# Designing a nanobody against a bacterial DUF2508 protein

The target, a bacterial DUF2508 domain-containing protein: MKKRKTSVNYEEKYLLSELKSTRNALAAAYSNFDYALDPYLIDSSIYELNSVQKRYMFLLERAKESNVEIPAEML

The starting nanobody (VHH): QVQLVESGGGSVQAGGSLRLSCAASGKYSHLQVFGWFRQAPGKEREGVAALLTFNGKTYYADSVKGRFTVSLDNAKNTVYLQMNSLKPEDTALYYCAATTIVSGNLLRPSGYDYWGQGTQVTVSA

Structure prediction before any mutation:
């Protein structure tokens, strides 16, 4: 069930903006992981990937709890 | 909270092919890696193939490269292992595994949280 847009508009904008930014960061982390050839860089890529994944899942849960409609491209 | 169910195992002559399936159910939306593992009698479980769910990138053990292919059907949340040019040495109980955490070695069992019960593959000479 959706909330009224006028009553939570700026929270919805914040959550969607953060979801988009975090999903973009996740895509970048996977790209860096695929190109890592240095053992040191490989460890850094894994750490970054898992950290961004955790933040992404947190934001998805927050959006669901706030009844924010999530565009398919952010999934 | 994730359940993995393998199917598709069986007996085949050397040189033959089989396709294994692993259907994921439950809270699977957070899974980042699927892996296939196998265990022959008296041996330790070893990694066969892995797939990253975000970008579809795949990784294989040297012993199966060029013969096995892992793939994912997102619509069915089912991962497959196509096994071609099978050898008697491929005889084993095959397991599907998955996890929410990417590890430094995708072919090590210790990196996986969820496991299926296994499906037997037997390759006769």
């Amino acid at each position: 069930m959706k909330k009224r847009k006028t009553s939570v508009n700026y929270e919805e904008k914040y959550l969607l903006s953060e979801l988009k930014s975090t999903r973009n960061a996740l895509a970048a982390a996977y790209s860096n992981f695929d190109y890592a050839l240095d053992p040191y860089l490989i460890d850094s890529s894994i750490y970054e990937l898992n950290s961004v994944q955790k933040r992404y899942m947190f934001l998805l849960e927050r959006a669901k709890e706030s009844n924010v409609e999530i565009p398919a491209e952010m999934l | 909270q994730v359940q993995l169910v393998e199917s598709g195992g069986g007996s085949v002559q050397a040189g033959g092919s089989l396709r294994l399936s692993c259907a994921a159910s439950g809270k699977y939306s957070h899974l980042q890696v699927f892996g296939w593992f196998r265990q022959a009698p008296g041996k330790e479980r070893e990694g066969v193939a892995a797939l990253l769910t975000f970008n579809g990138k795949t990784y294989y053990a040297d012993s199966v490269k060029g013969r096995f292919t892992v793939s994912l059907d997102n619509a069915k949340n089912t991962v497959y292992l196509q096994m071609n040019s099978l050898k008697p040495e491929d005889t084993a109980l095959y397991y599907c595994a998955a996890t929410t955490i990417v590890s430094g070695n995708l072919l090590r069992p210790s990196g996986y949280d969820y496991w299926g019960q296994g499906t037997q593959v037997t390759v006769s000479a």

The site is helical. The nanobody's CDR2 loop covers target residues from Arg23 to Asp34, CDR3 reaches target Phe33, Leu49 and Asn50, and CDR1 extends to target Met57. Numbering is sequential along each chain, without an antibody scheme, and residues belong to the binder unless marked as the target's.

Every structure and binding effect here is computed, not measured. Each trial modifies the current lead, the best design so far.

## The CDR2 face and its flanking loops

Problem 1. What does Leu52→Asp do to predicted affinity?

Solution. It lowers it sharply. Leu52, in CDR2, packs against target Tyr30 and Phe33, whereas the variant has no reliable pose. A charge is probably costly beside these rings, especially near acidic target Asp34.

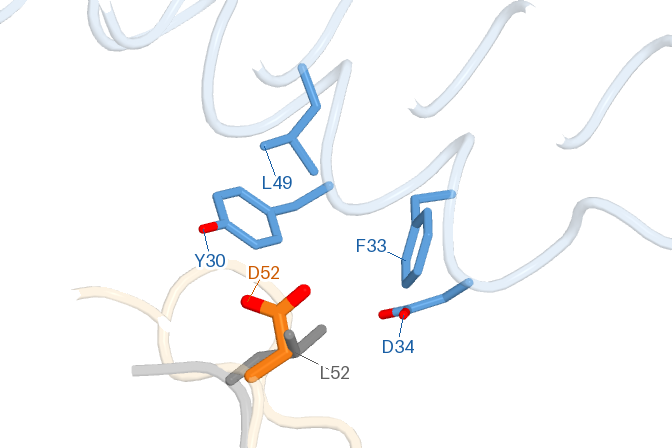
Leu52→Asp laid onto the earlier pose near target Tyr30, Phe33, Asp34 and Leu49, with the old side chain gray, the new orange and target residues blue. Throughout, dashed lines are the polar contacts of just the one model drawn; the discussion ignores those that don't recur across predictions.

Problem 2. Say we introduce Ile101→Val. Is the prediction a gain, a loss or no real change?

Solution. No real change. Both side chains only graze target Asn50 from CDR3, so the missing carbon apparently matters little.

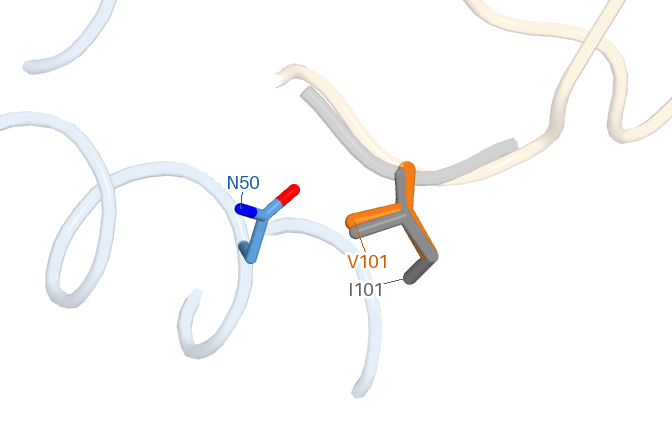
Ile101→Val beside target Asn50.

Problem 3. Does Phe54→Ile make a weaker binder in the model?

Solution. Yes, weaker. The CDR2 ring lies against target Arg23, Leu26, Ala27 and Tyr30, while the isoleucine variant cannot be placed with confidence. A branched side chain may cover this patch poorly despite being hydrophobic.

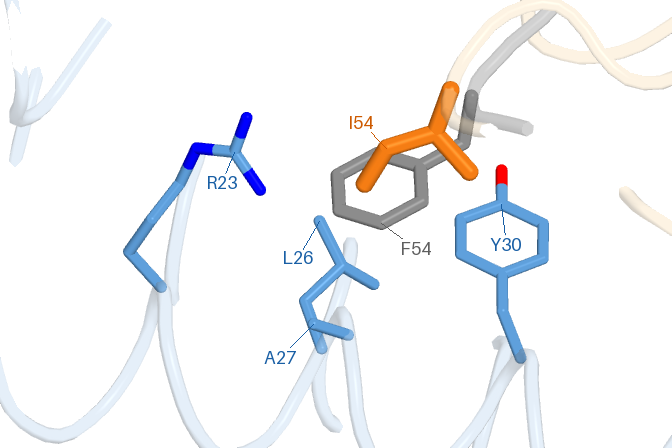
Phe54→Ile with target Arg23, Leu26, Ala27 and Tyr30.

Problem 4. Is Ser29→Glu bad news for predicted binding?

Solution. No, it is neutral. This CDR1 position just brushes target Met57 either way, and the new charge finds no partner.

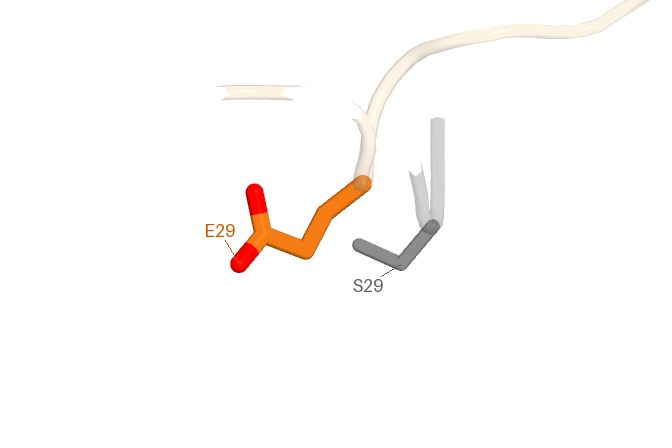
Ser29→Glu, with no target residue near enough to draw.

Problem 5. How does Ser103→Trp look for modelled binding?

Solution. Poor: it deteriorates. Ser103, in CDR3, lightly touches target Ile46, and tryptophan leaves the pose uncertain. There may be too little room for so large a ring.

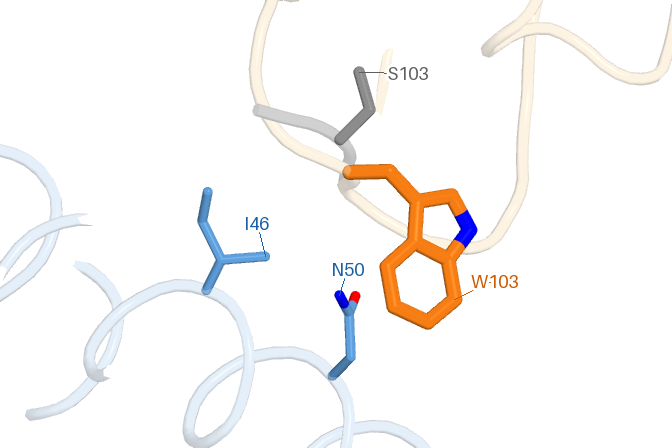
Ser103→Trp laid onto the earlier pose near target Ile46 and Asn50.

## Around target Asp34 and the CDR3 loop

Problem 6. Is Tyr59→Arg/Ser103→Thr predicted to improve on the current lead?

Solution. Yes, and both changes carry forward. In CDR2, Tyr59's hydrogen bond to target Asp34 gives way to glancing arginine contacts with target Phe33 and Asp34. Thr103 skims target Ile46 as serine did. Positive charge may suit the aspartate, but the contacts do not explain the gain, and neither change can be credited alone.

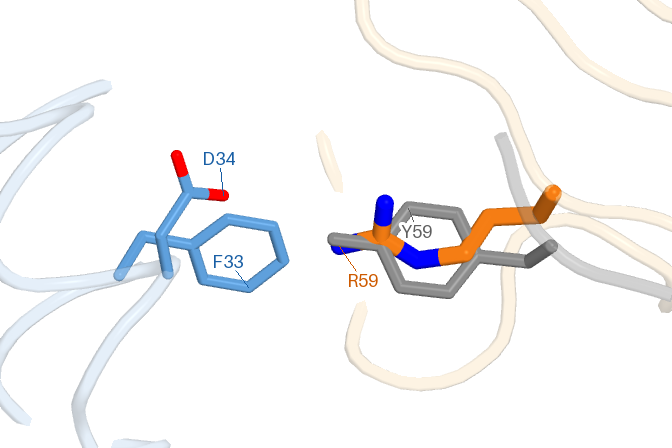
Tyr59→Arg beside target Phe33 and Asp34.

Problem 7. What does Thr100→Glu do to computed affinity?

Solution. Nothing meaningful. This CDR3 residue keeps a faint contact with target Asn50 and adds one with target Lys54, but the opposite charges form no salt bridge.

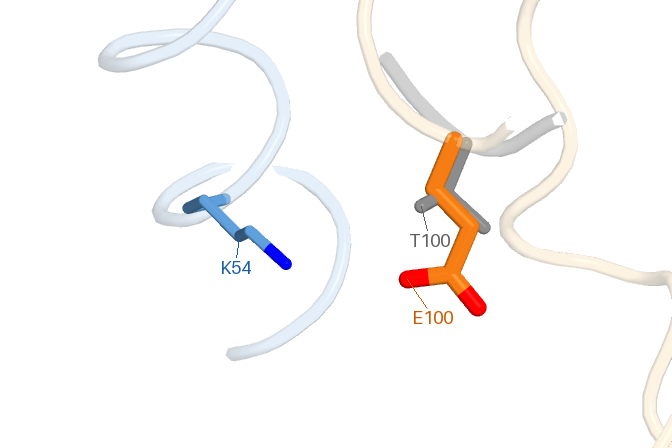
Thr100→Glu near target Lys54.

Problem 8. Say we introduce Gly104→Arg. Do we expect a gain, a loss or no real change?

Solution. A gain, making this the current lead. Glycine scarcely reaches target Ile46. Arginine packs against it and forms a salt bridge with target Asp43, while Lys57 gains a hydrogen bond to target Tyr35. A long chain with a positive tip seems well matched to this hydrophobic and acidic spot beside CDR3.

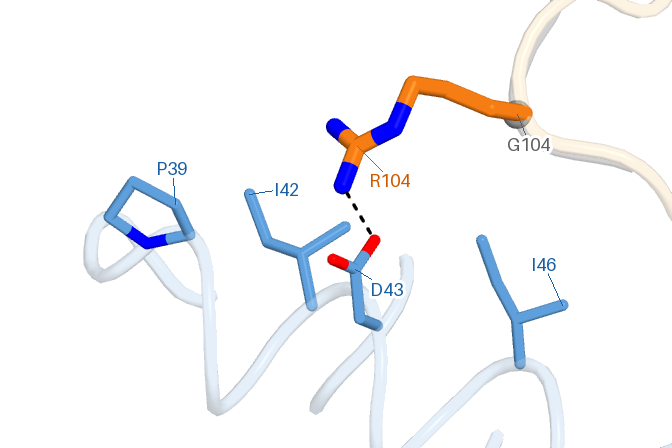
Gly104→Arg with target Pro39, Ile42, Asp43 and Ile46.

Problem 9. Does Val102→Ile weaken predicted binding?

Solution. Yes, greatly. Valine, in CDR3, packs against target Tyr30, Phe33 and Leu49, and its backbone hydrogen-bonds to target Asn50. Isoleucine keeps all but the target Leu49 contact. In CDR1, Gln32 trades hydrogen bonds with target Tyr30 and Asn50 for one with target Gln53. One extra carbon probably overfills a snug space.

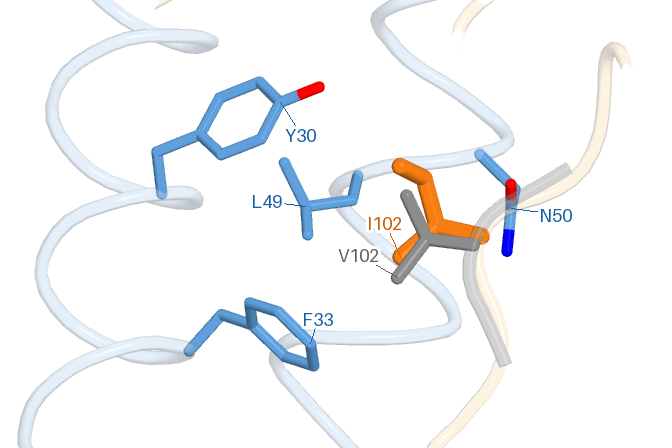
Val102→Ile among target Tyr30, Phe33, Leu49 and Asn50.

Problem 10. Is Phe54→Met bad news for modelled binding?

Solution. Yes, it suffers. Methionine touches the same target residues as phenylalanine, so lost partners cannot explain it. Together with the isoleucine result, this suggests that the flat, rigid ring matters.

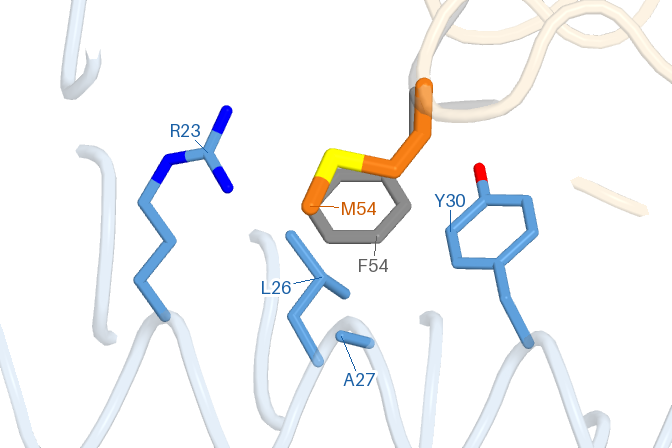
Phe54→Met with target Arg23, Leu26, Ala27 and Tyr30.

Problem 11. How does Lys57→Val look for predicted binding?

Solution. Poor: it declines. Both CDR2 residues pack against target Asp34, but valine cannot make lysine's hydrogen bond to target Tyr35. The salt bridge that Arg59 makes with target Asp34 in the current lead also disappears. New Arg104 contacts with target Pro39 and Ile42 apparently fail to compensate.

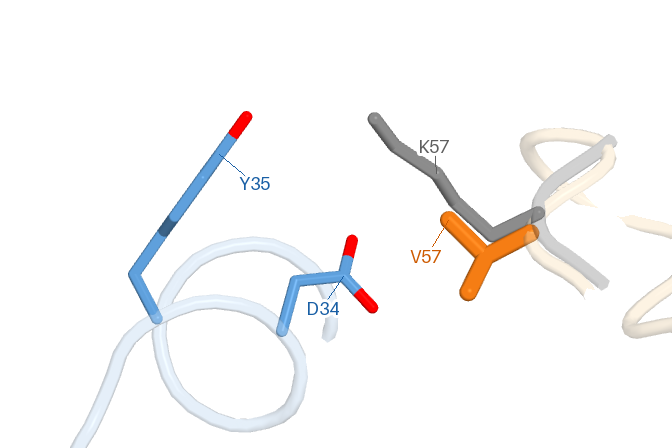
Lys57→Val beside target Asp34 and Tyr35.

## The CDR1 edge and the CDR2 turn

Problem 12. Is Ser29→Phe predicted to improve on the current lead?

Solution. Yes, and it carries forward. Serine grazes target Met57, yet phenylalanine has no stable target contact. Instead, Lys27 gains a salt bridge with target Glu61, though it also approaches the like charge of target Lys64. Tyr28 replaces His30 against target Met57, and Gln32 loses its hydrogen bonds to target Tyr30 and Asn50. The benefit is probably indirect, through a rearranged CDR1.

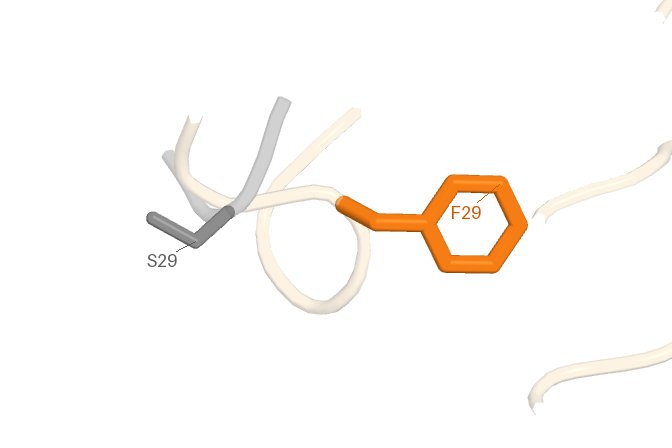
Ser29→Phe with the old binder laid onto the new pose and no target residue near enough to draw.

Problem 13. What does Asn55→Ser do to predicted affinity?

Solution. It holds steady. Serine keeps this CDR2 position's packing against target Tyr30 but drops the hydrogen bond to target Asp34, which therefore seems dispensable.

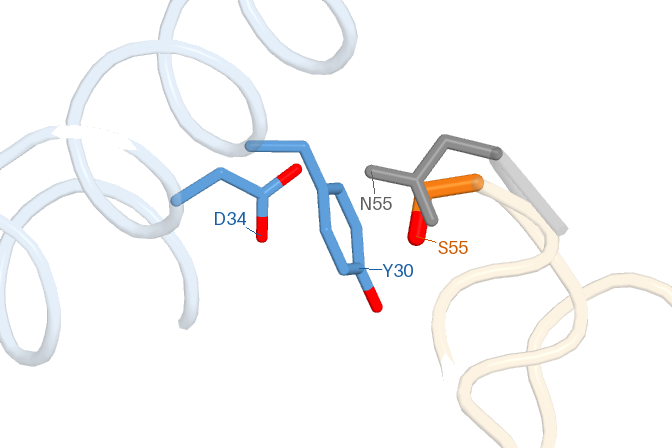
Asn55→Ser beside target Tyr30 and Asp34.

Problem 14. Say we introduce His30→Phe. Is the computed result a gain, a loss or no real change?

Solution. A loss. Histidine rests on target Leu75. Phenylalanine instead packs against target Met57 and Leu60, with a backbone hydrogen bond to target Gln53. Gln32 regains its hydrogen bonds, but Tyr28 loses its packing on target Met57 and Leu60, and the Lys27 salt bridge breaks. The new ring seems to displace Tyr28 and undo the CDR1 arrangement.

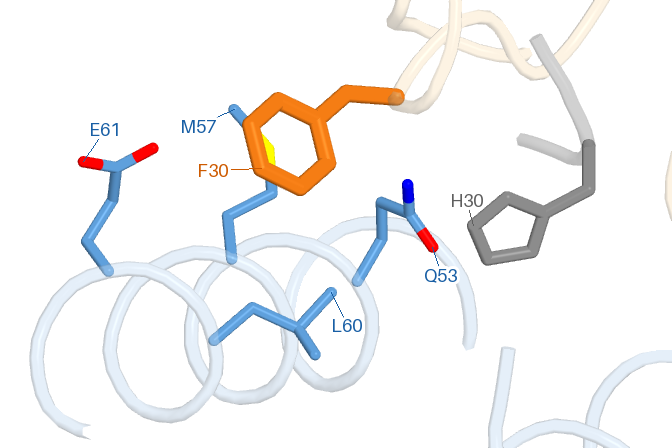
His30→Phe near target Gln53, Met57, Leu60 and Glu61, with the old binder laid onto the new pose.

Problem 15. Does Asn55→Phe make a weaker binder in the model?

Solution. Yes, much weaker. The ring packs against target Leu26 and Tyr30 and gives up the hydrogen bond to target Asp34, while Phe54 loses target Ala27 and Tyr30. Since serine sheds the same bond harmlessly, crowding of Phe54 is the likelier cause.

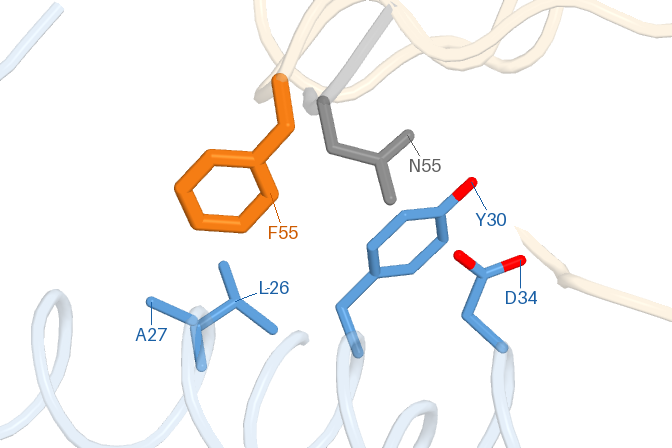
Asn55→Phe with target Leu26, Ala27, Tyr30 and Asp34.

Problem 16. Is Tyr28→Asn/Ile101→Leu bad news for predicted binding?

Solution. Yes, it suffers. Tyr28 packs against target Met57, Leu60 and Glu61 and hydrogen-bonds to the last, whereas asparagine holds no lasting contact. Leu31 also leaves target Gln53 and Tyr56. Leu101 packs against target Asn50, which isoleucine only grazes. Losing the tyrosine is a plausible cause, but the two changes are not separated.

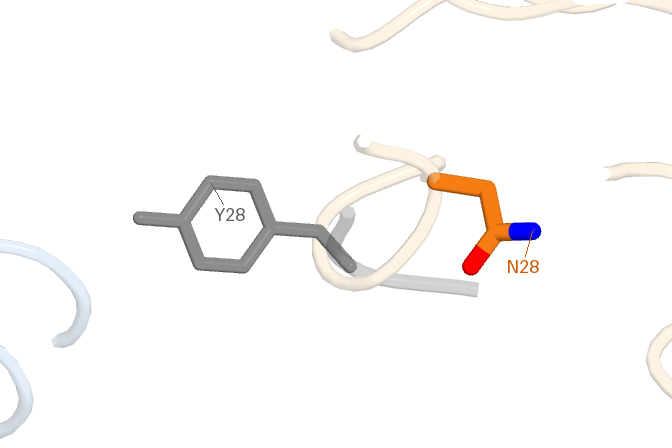
Tyr28→Asn with the old binder laid onto the new pose and no target residue near enough to draw.

Problem 17. How does Phe54→His/Arg59→Lys look for modelled binding?

Solution. Very poor: it falls steeply. Histidine, smaller and more polar, keeps target Leu26 and Tyr30 but loses target Arg23 and Ala27. Lys59 makes no steady contact, so Arg59's salt bridge with target Asp34 is gone, although Lys57 forms one. Either change, or both, could be responsible.

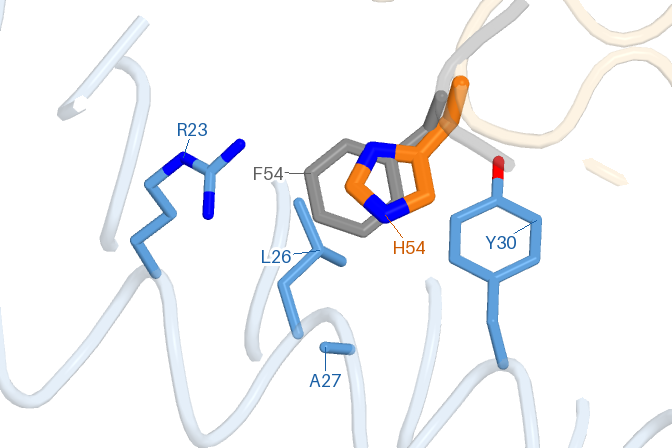
Phe54→His with target Arg23, Leu26, Ala27 and Tyr30.

## The whole interface

The best design comes from trial 12 and carries Ser29→Phe/Tyr59→Arg/Ser103→Thr/Gly104→Arg. It is predicted to bind far better than the start, with a confidently modelled interface.

Its sequence: QVQLVESGGGSVQAGGSLRLSCAASGKYFHLQVFGWFRQAPGKEREGVAALLTFNGKTRYADSVKGRFTVSLDNAKNTVYLQMNSLKPEDTALYYCAATTIVTRNLLRPSGYDYWGQGTQVTVSA

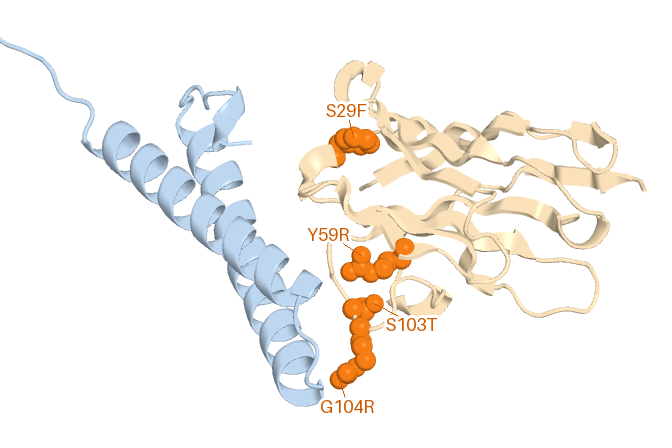
The final complex, with the target pale blue, the binder pale orange and the changed side chains as orange spheres.

The predictions favor a closely fitted hydrophobic core: Phe54 across target Arg23, Leu26, Ala27 and Tyr30, Leu52 against target Tyr30, and compact Val102 against target Phe33 and Leu49. Around it, they favor long, positive side chains, with Lys57 and Arg59 at target Asp34 and Arg104 at target Asp43. In CDR1, they favor Phe29 and His30, a combination that leaves Tyr28 on target Met57 and Leu60 and Lys27 paired with target Glu61.

Glu100, Val101 and Ser55 are each tolerated without predicted benefit. The predictions argue against an acid at binder position 52, replacing Phe54, valine at 57, extra bulk at 102, and large rings at 55 or 103. They also disfavor phenylalanine at 30, where new contacts come at a neighbor's expense.